The most distinctive residue at this site was an arginine on a strand of the target, a phosphonate transporter from Pseudomonadota. It lay among hydrophobic side chains, next to the helices and loops near the target's N-terminus. The binder was a 120-residue nanobody. All structures and binding outcomes here came from computation, not experiment.

Target sequence: MQNISHALETLTNEQLNSLDFGVIGFDDEGMVKVYNAYESKVAGLSLESVIDADLFNSVAPCMNNFMVAQKIEDAIDESSELDEIMDYVLTLKMKPTRVKLRLLSSTQLTYSYVLILRS

Starting nanobody: QVQLQESGGGLVQPGGSLRLSCAASGLTDSINLMSWYRQAPGKERELVATTINKSPTVQYADSVKGRFTISRDNAKNTVSLQMNSLKPEDTAVYYCNLYILDLLNPAEYWGQGTQVTVSS

Backbone model:
Amino acid sequence: MQNISHALETLTNEQLNSLDFGVIGFDDEGMVKVYNAYESKVAGLSLESVIDADLFNSVAPCMNNFMVAQKIEDAIDESSELDEIMDYVLTLKMKPTRVKLRLLSSTQLTYSYVLILRS
Amino acid sequence: QVQLQESGGGLVQPGGSLRLSCAASGLTDSINLMSWYRQAPGKERELVATTINKSPTVQYADSVKGRFTISRDNAKNTVSLQMNSLKPEDTAVYYCNLYILDLLNPAEYWGQGTQVTVSS
């Protein structure tokens, strides 16, 4: 079974930047370590301002809830596997946007991920 | 249905060259990776080289940099691996891999593999 996050971790930054969906990778403490150009452009946040910032308290507080942040934190704390797709409304800078999120966490990955598909 | 057809393996002396080819059929417009992996006897399968159809950037394993060149023809959905200065440690079954980078419906396909043997 091929996990999409394993595939993403094989990519260079330039290859990640060629994707047509947002990629946010973060460590077990919630600090952003991966942020591709697609997400930077559509969210209007620079890579410099986002890397090493707290994902759920600073970068995307709209995801700091039981539907997103808690699920990922629980998977990390329990060392369990998470791969879940959900409909969501992002409210970045007061612009509500309907998206699909894919939440990924695994002990075999370097980071946990939130993938964001805007239709 | 997506199918991968590999070709180009064989027996070669050290210092020789081989060119592997892999053609994907049944592929629609998608962002995808086409890669070569290899597996030597008693070892785990390892990535050799990766392409993505949306960028000219390619990636190589350190062990093959400078000796192997991967190229991709997006119009034909074909990837080739030119292997120069071959060494006995390059002996392995080489596998073509296609990964569909679709957030909702990712998919992975493997070729059947082609044997490369480097021996005097």

Numbering runs sequentially along each chain, without an antibody scheme. All substitutions were in the nanobody, and each mutant was compared with the parent, meaning the best design up to that point.

## Mutant 1: Q59N and E108N

Q59 in CDR2 hydrogen-bonded to the backbone of target T10 and rested against T12, while E108 in CDR3 lay against target Q2. The pair was computed to be favorable and became the parent.

N59 kept both interactions with a shorter amide, and N108 only grazed target M1 and Q2. Binder T50 gained a backbone hydrogen bond to target Q15, though binder P106 lost target I4. CDR2 may have settled closer, but neither substitution could be credited alone.

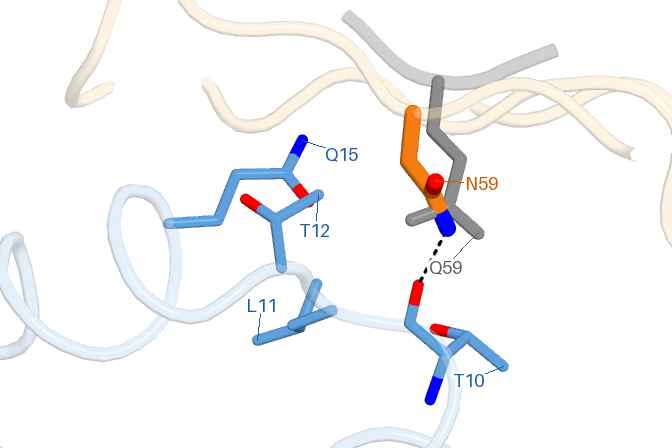
Q59N beside target T10, L11, T12 and Q15, with the old side chain in gray, the new one in orange and target residues in blue. The close-ups each come from a single predicted structure, whose polar contacts are dashed; the description keeps to bonds found in a majority of the models.

## Mutant 2: T51N and P106Y

T51 in CDR2 only brushed target Q15, and P106 in CDR3 sat against the arginine, target R102. This mutant underperformed badly in silico.

No reliable complex emerged. Replacing a compact, rigid proline with tyrosine may have disturbed CDR3, although T51N could also have been responsible.

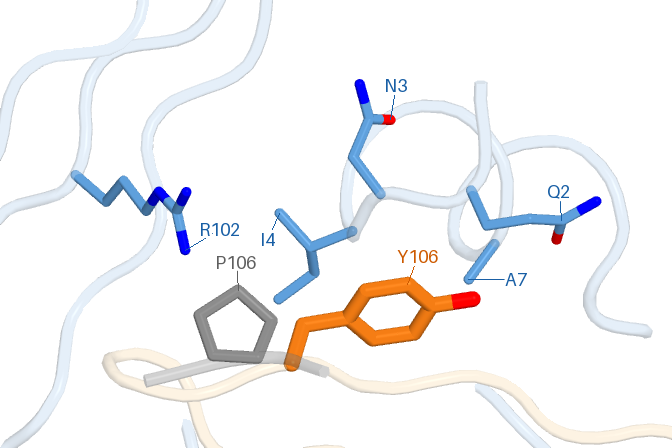
P106Y with target Q2, N3, I4, A7 and R102.

## Mutant 3: L101F and N108E

L101 in CDR3 contacted target I4, L8 and L19, while N108 skimmed M1 and Q2. The modelled interaction got weaker.

Yet F101 additionally reached target A7, L11 and F21, and E108 hydrogen-bonded to the backbone of M1 and Q2. These contacts did not explain the loss, a reminder that touching more of a target need not mean fitting it better.

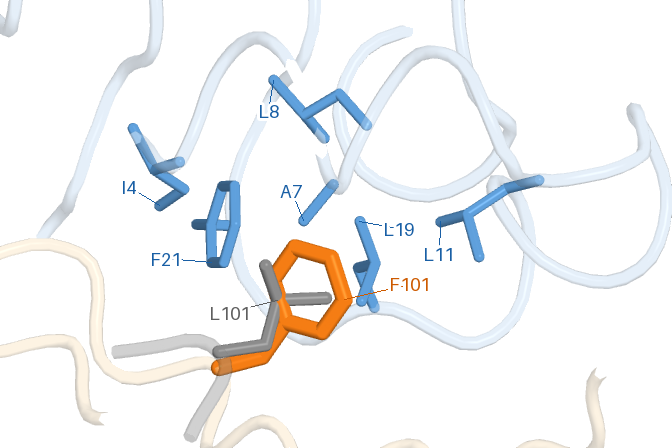
L101F among target I4, A7, L8, L11, L19 and F21.

## Mutant 4: N59D and L104V

N59 held its hydrogen bond to the backbone of target T10, and L104 in CDR3 leaned on target I85, K100 and L117. The substitutions were expected to reduce affinity.

D59 still met target T12 but lost the hydrogen bond, plausibly because aspartate has no donor for a backbone carbonyl. The shorter V104 hardly reached leucine's partners, and binder T50 lost its bond to target Q15. Either substitution could account for the result.

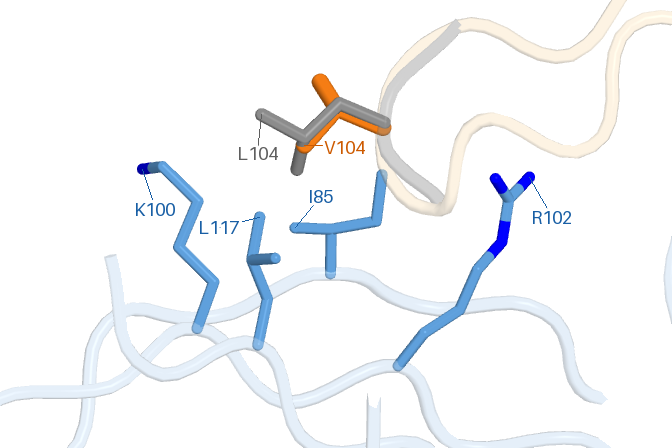
L104V facing target I85, K100, R102 and L117.

## Mutant 5: S55R and N59Y

S55 in CDR2 lay at the edge of target E14 and S18, while N59 engaged T10 and T12. The combination was computed to be strongly unfavorable.

The nanobody could not be placed with confidence. Both replacements were much larger, so crowding along CDR2 was a possible cause, despite the prospect of pairing arginine with target E14.

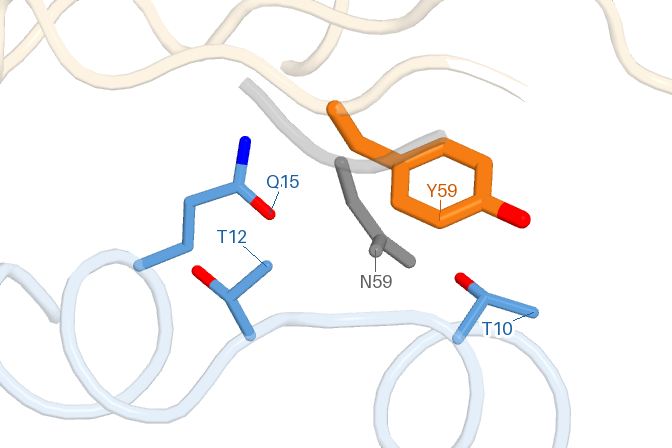
N59Y near target T10, T12 and Q15.

## Mutant 6: T51D and D102N

Binder T51 made only glancing contact with target Q15, as did binder D102 in CDR3 with target I4 and R102. The mutant underperformed the parent in silico.

D51 remained peripheral, N102 no longer brushed the arginine, and binder T57 lost its packing against target Q15. Neutralizing the aspartate may have removed an attraction to target R102, but the sparse contacts left the cause uncertain.

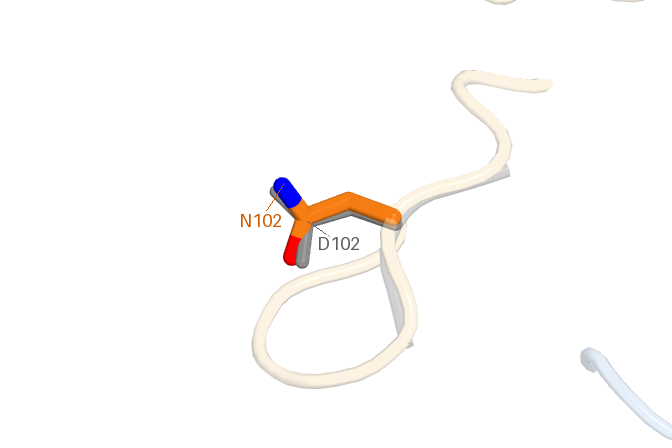
D102N, with no target residue close enough to be drawn.

## Mutant 7: I52M and T57D

In CDR2, I52 rested on target Q15, while T57 contacted E14 and Q15 and made a backbone hydrogen bond to the latter. Here the modelled interaction got stronger, and both substitutions were carried forward.

M52 extended to target L11. D57 kept the backbone bond and added a hydrogen bond to target T12, though its charge sat close to E14. Binder S55 also met target Q15, while binder T50, N59 and L101 each gave up some contact. Methionine's flexible reach and the new hydrogen bond probably outweighed those costs, in unknown shares.

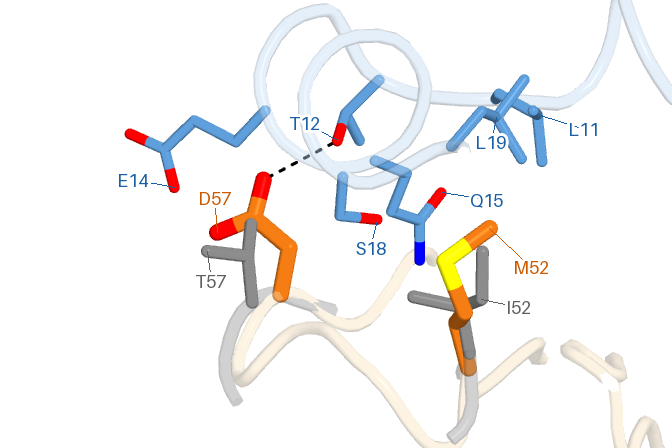
T57D and I52M with target L11, T12, E14, Q15, S18 and L19.

## Mutant 8: S35K and N108I

S35 beside the first CDR loop scarcely met target M1, whose backbone was now hydrogen-bonded to binder N108. This pair was expected to reduce affinity.

I108 lay against M1 without that bond, and K35 merely grazed target T10. Binder Y99 traded packing on target N3 for a bond to its backbone. A lysine without a charged partner, or the loss of the amide at 108, may have been the cost.

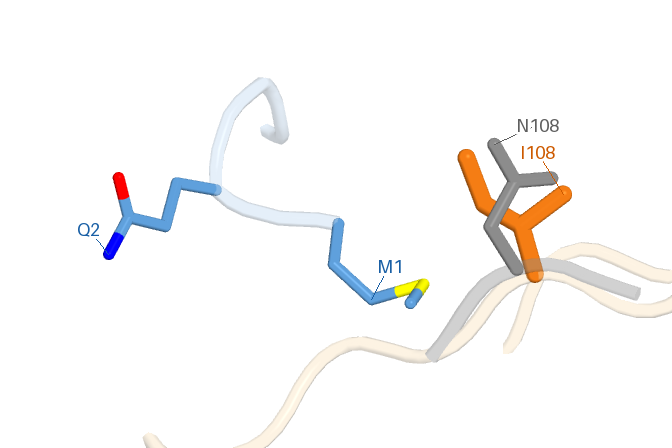
N108I next to target M1 and Q2.

## Mutant 9: D57K and L103V

D57 hydrogen-bonded to target T12 and sat near E14. L103 in CDR3 nestled among target F21, R102, L115, I116 and L117, with a backbone hydrogen bond to R102. The result was computed to be unfavorable.

K57 lost the T12 hydrogen bond and formed no salt bridge with E14. V103 kept its backbone bond but no longer reached target I116. Any relief of charge repulsion was apparently too small to offset these losses.

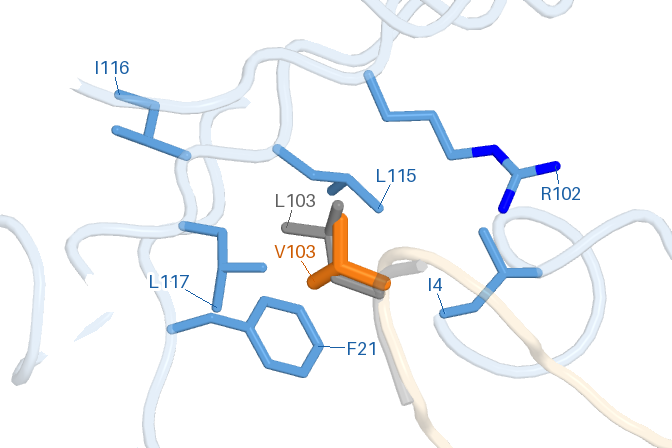
L103V among target I4, F21, R102, L115, I116 and L117.

## Mutant 10: L33S

L33 in CDR1 sat against target L11. Serine outperformed it in silico, making this mutant the parent.

S33 hardly contacted L11, but other residues adjusted. Binder T50 regained its backbone bond to target Q15, N59 returned to target T12, and L101 met target L19. Binder D57 lost its packing on Q15 but also its close approach to the charge of E14. As a lone substitution, L33S earned the credit, probably by leaving room for the neighboring loops to settle.

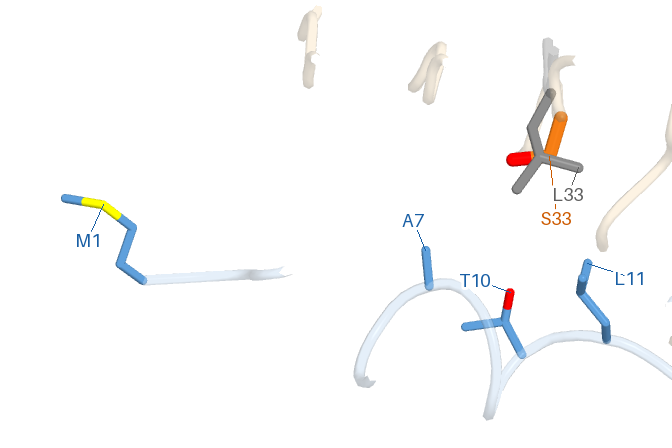
L33S with target M1, A7, T10 and L11.

## Mutant 11: S33L and M52L

S33 was only just within reach of target L11, while M52 contacted both L11 and Q15. The modelled interaction got much weaker.

L33 met target A7 and L11, whereas L52 retained only Q15. Restoring L33 undid the previous gain, and the size of the drop suggested that M52L hurt too. Neither of the branched residues tried at 52 reached L11 as methionine did.

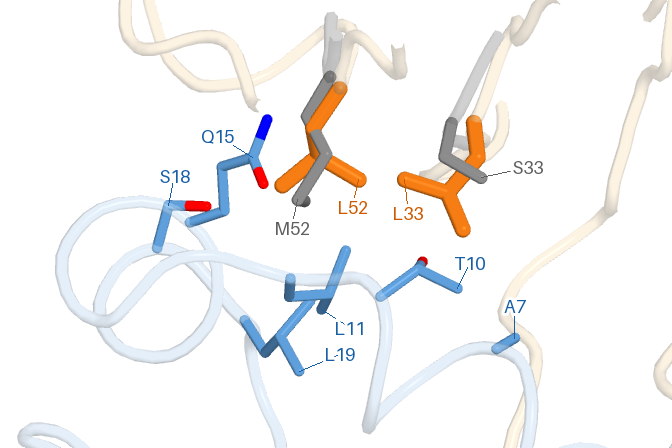
M52L and S33L with target A7, T10, L11, Q15, S18 and L19.

## Mutant 12: Y99L and N108K

Y99 in CDR3 lay against target I4 and A7 and hydrogen-bonded to the backbone of I4, while N108 brushed Q2. Together the substitutions were expected to reduce affinity.

L99 kept only A7, and K108 found no consistent partner. Losing tyrosine's reach and hydrogen bond was the likelier cause, though it was not tested alone.

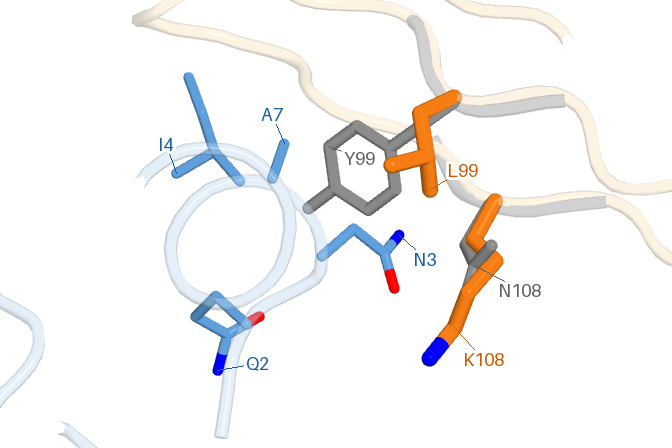
Y99L and N108K beside target Q2, N3, I4 and A7.

## Mutant 13: I31L and L101A

I31 in CDR1 covered target L19 and D20, and L101 also contacted L19. In silico, this mutant underperformed by a wide margin.

Its binding position could not be predicted reliably. Alanine would remove much of the hydrophobic surface at 101, and altered branching at 31 may have further loosened the fit around target L19.

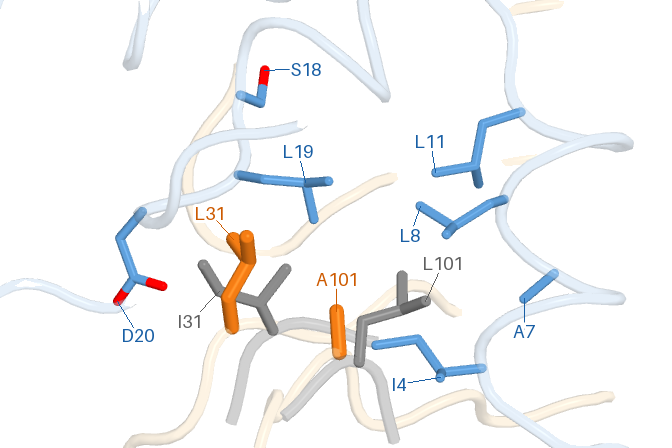
I31L and L101A with target I4, A7, L8, L11, L19 and D20.

## Mutant 14: N59I and L103V

N59 was bonded to the backbone of target T10, and L103 occupied the pocket beside target F21 and R102. The pair was computed to be highly unfavorable.

V103 again fell short of target I116. I59 touched target L11 and T12 but could not make the side-chain hydrogen bond, and binder L47, T50 and M52 all lost contacts. The drop exceeded that of the earlier L103V mutant, hinting that N59I was costly, although the parents and accompanying substitutions differed.

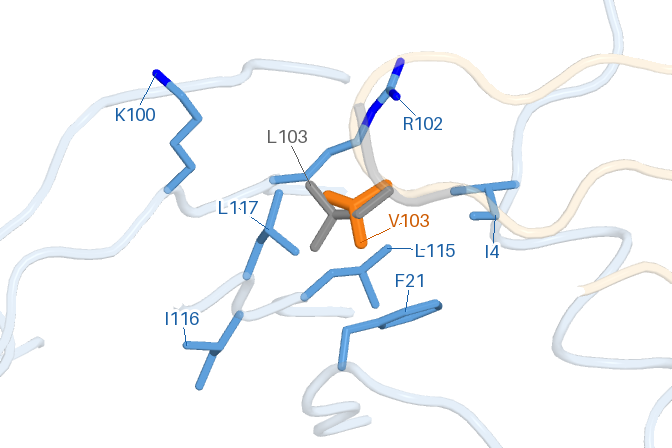
L103V with target F21, K100, R102, L115, I116 and L117.

## Mutant 15: K54Y and S55Y

In CDR2, K54 grazed target S18 and S55 rested on Q15. With tyrosine at both positions, a large reduction in affinity was expected.

Y54 made no lasting contact, Y55 shifted to S18, and binder T50 lost its backbone bond to Q15. The rings may have pushed CDR2 off this polar helix, consistent with the earlier mutant carrying a bulky arginine at 55.

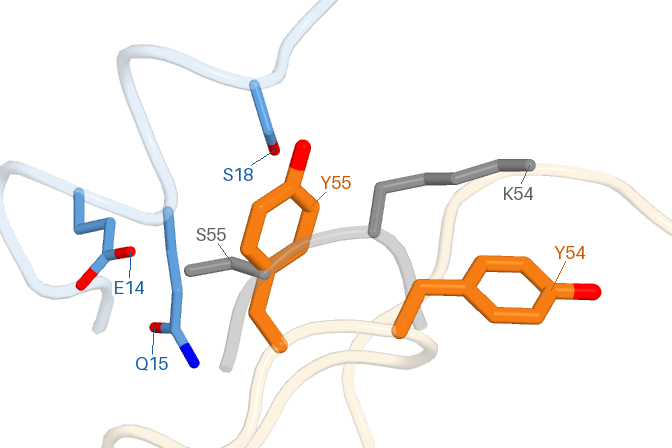
S55Y and K54Y near target E14, Q15 and S18.

## Mutant 16: L103Q

L103 contacted target F21, R102, L115, I116 and L117. With glutamine in its place, the modelled interaction got far weaker.

No dependable binding arrangement was found. This single substitution implicated position 103 directly, probably because a polar amide is costly to bury in a largely hydrophobic pocket.

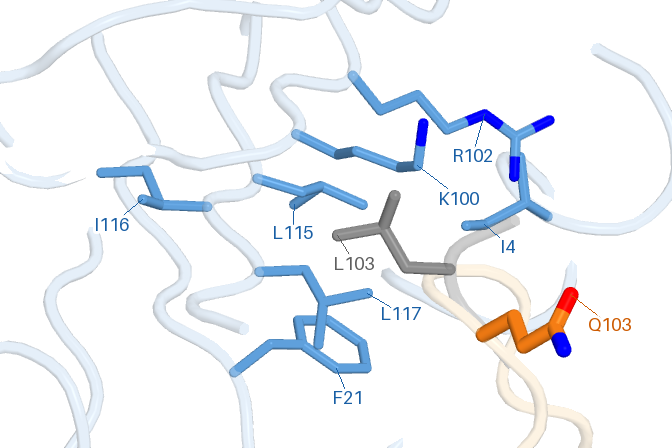
L103Q with target I4, F21, K100, R102, L115, I116 and L117.

## What the predictions favored

The best design was mutant 10, carrying L33S, I52M, T57D, Q59N and E108N. It far outperformed the starting nanobody in silico, and its interface was predicted with confidence.

Final nanobody: QVQLQESGGGLVQPGGSLRLSCAASGLTDSINSMSWYRQAPGKERELVATTMNKSPDVNYADSVKGRFTISRDNAKNTVSLQMNSLKPEDTAVYYCNLYILDLLNPANYWGQGTQVTVSS

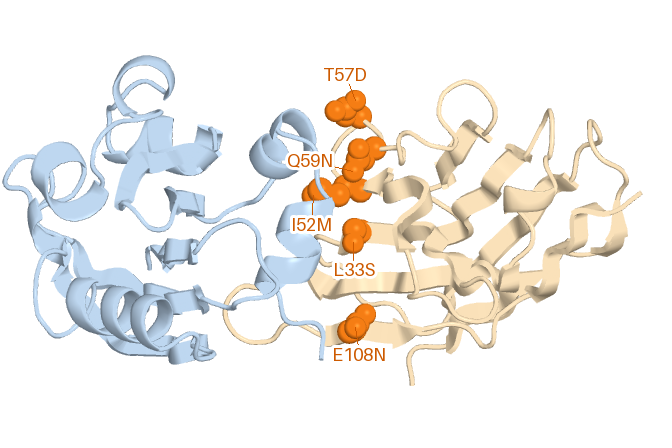
The whole final complex, with the target in pale blue, the binder in pale orange and side chains that differ from the start as orange spheres.

On the target's strands, the predictions favored leucine at binder 103, filling the pocket by target F21, R102 and L115 to L117, with leucine at 104 and proline at 106 alongside. Binder Y99 suited target I4 and A7, while I31 and L101 covered target L19.

Along target T10 to Q15, they favored compact hydrogen-bonding side chains at binder 57 and 59, namely aspartate and asparagine, plus a flexible methionine at 52 to reach target L11. A small serine was preferred at 33, and the peripheral asparagine at 108 was never bettered.

The substitutions to avoid were a polar residue at 103, shorter side chains at 99, 101, 103 or 104, bulk at 33, 55 or 106, and loss of the amide at 59. Only the effects of L33S and L103Q were seen in isolation, so the other preferences remained inferences from paired substitutions.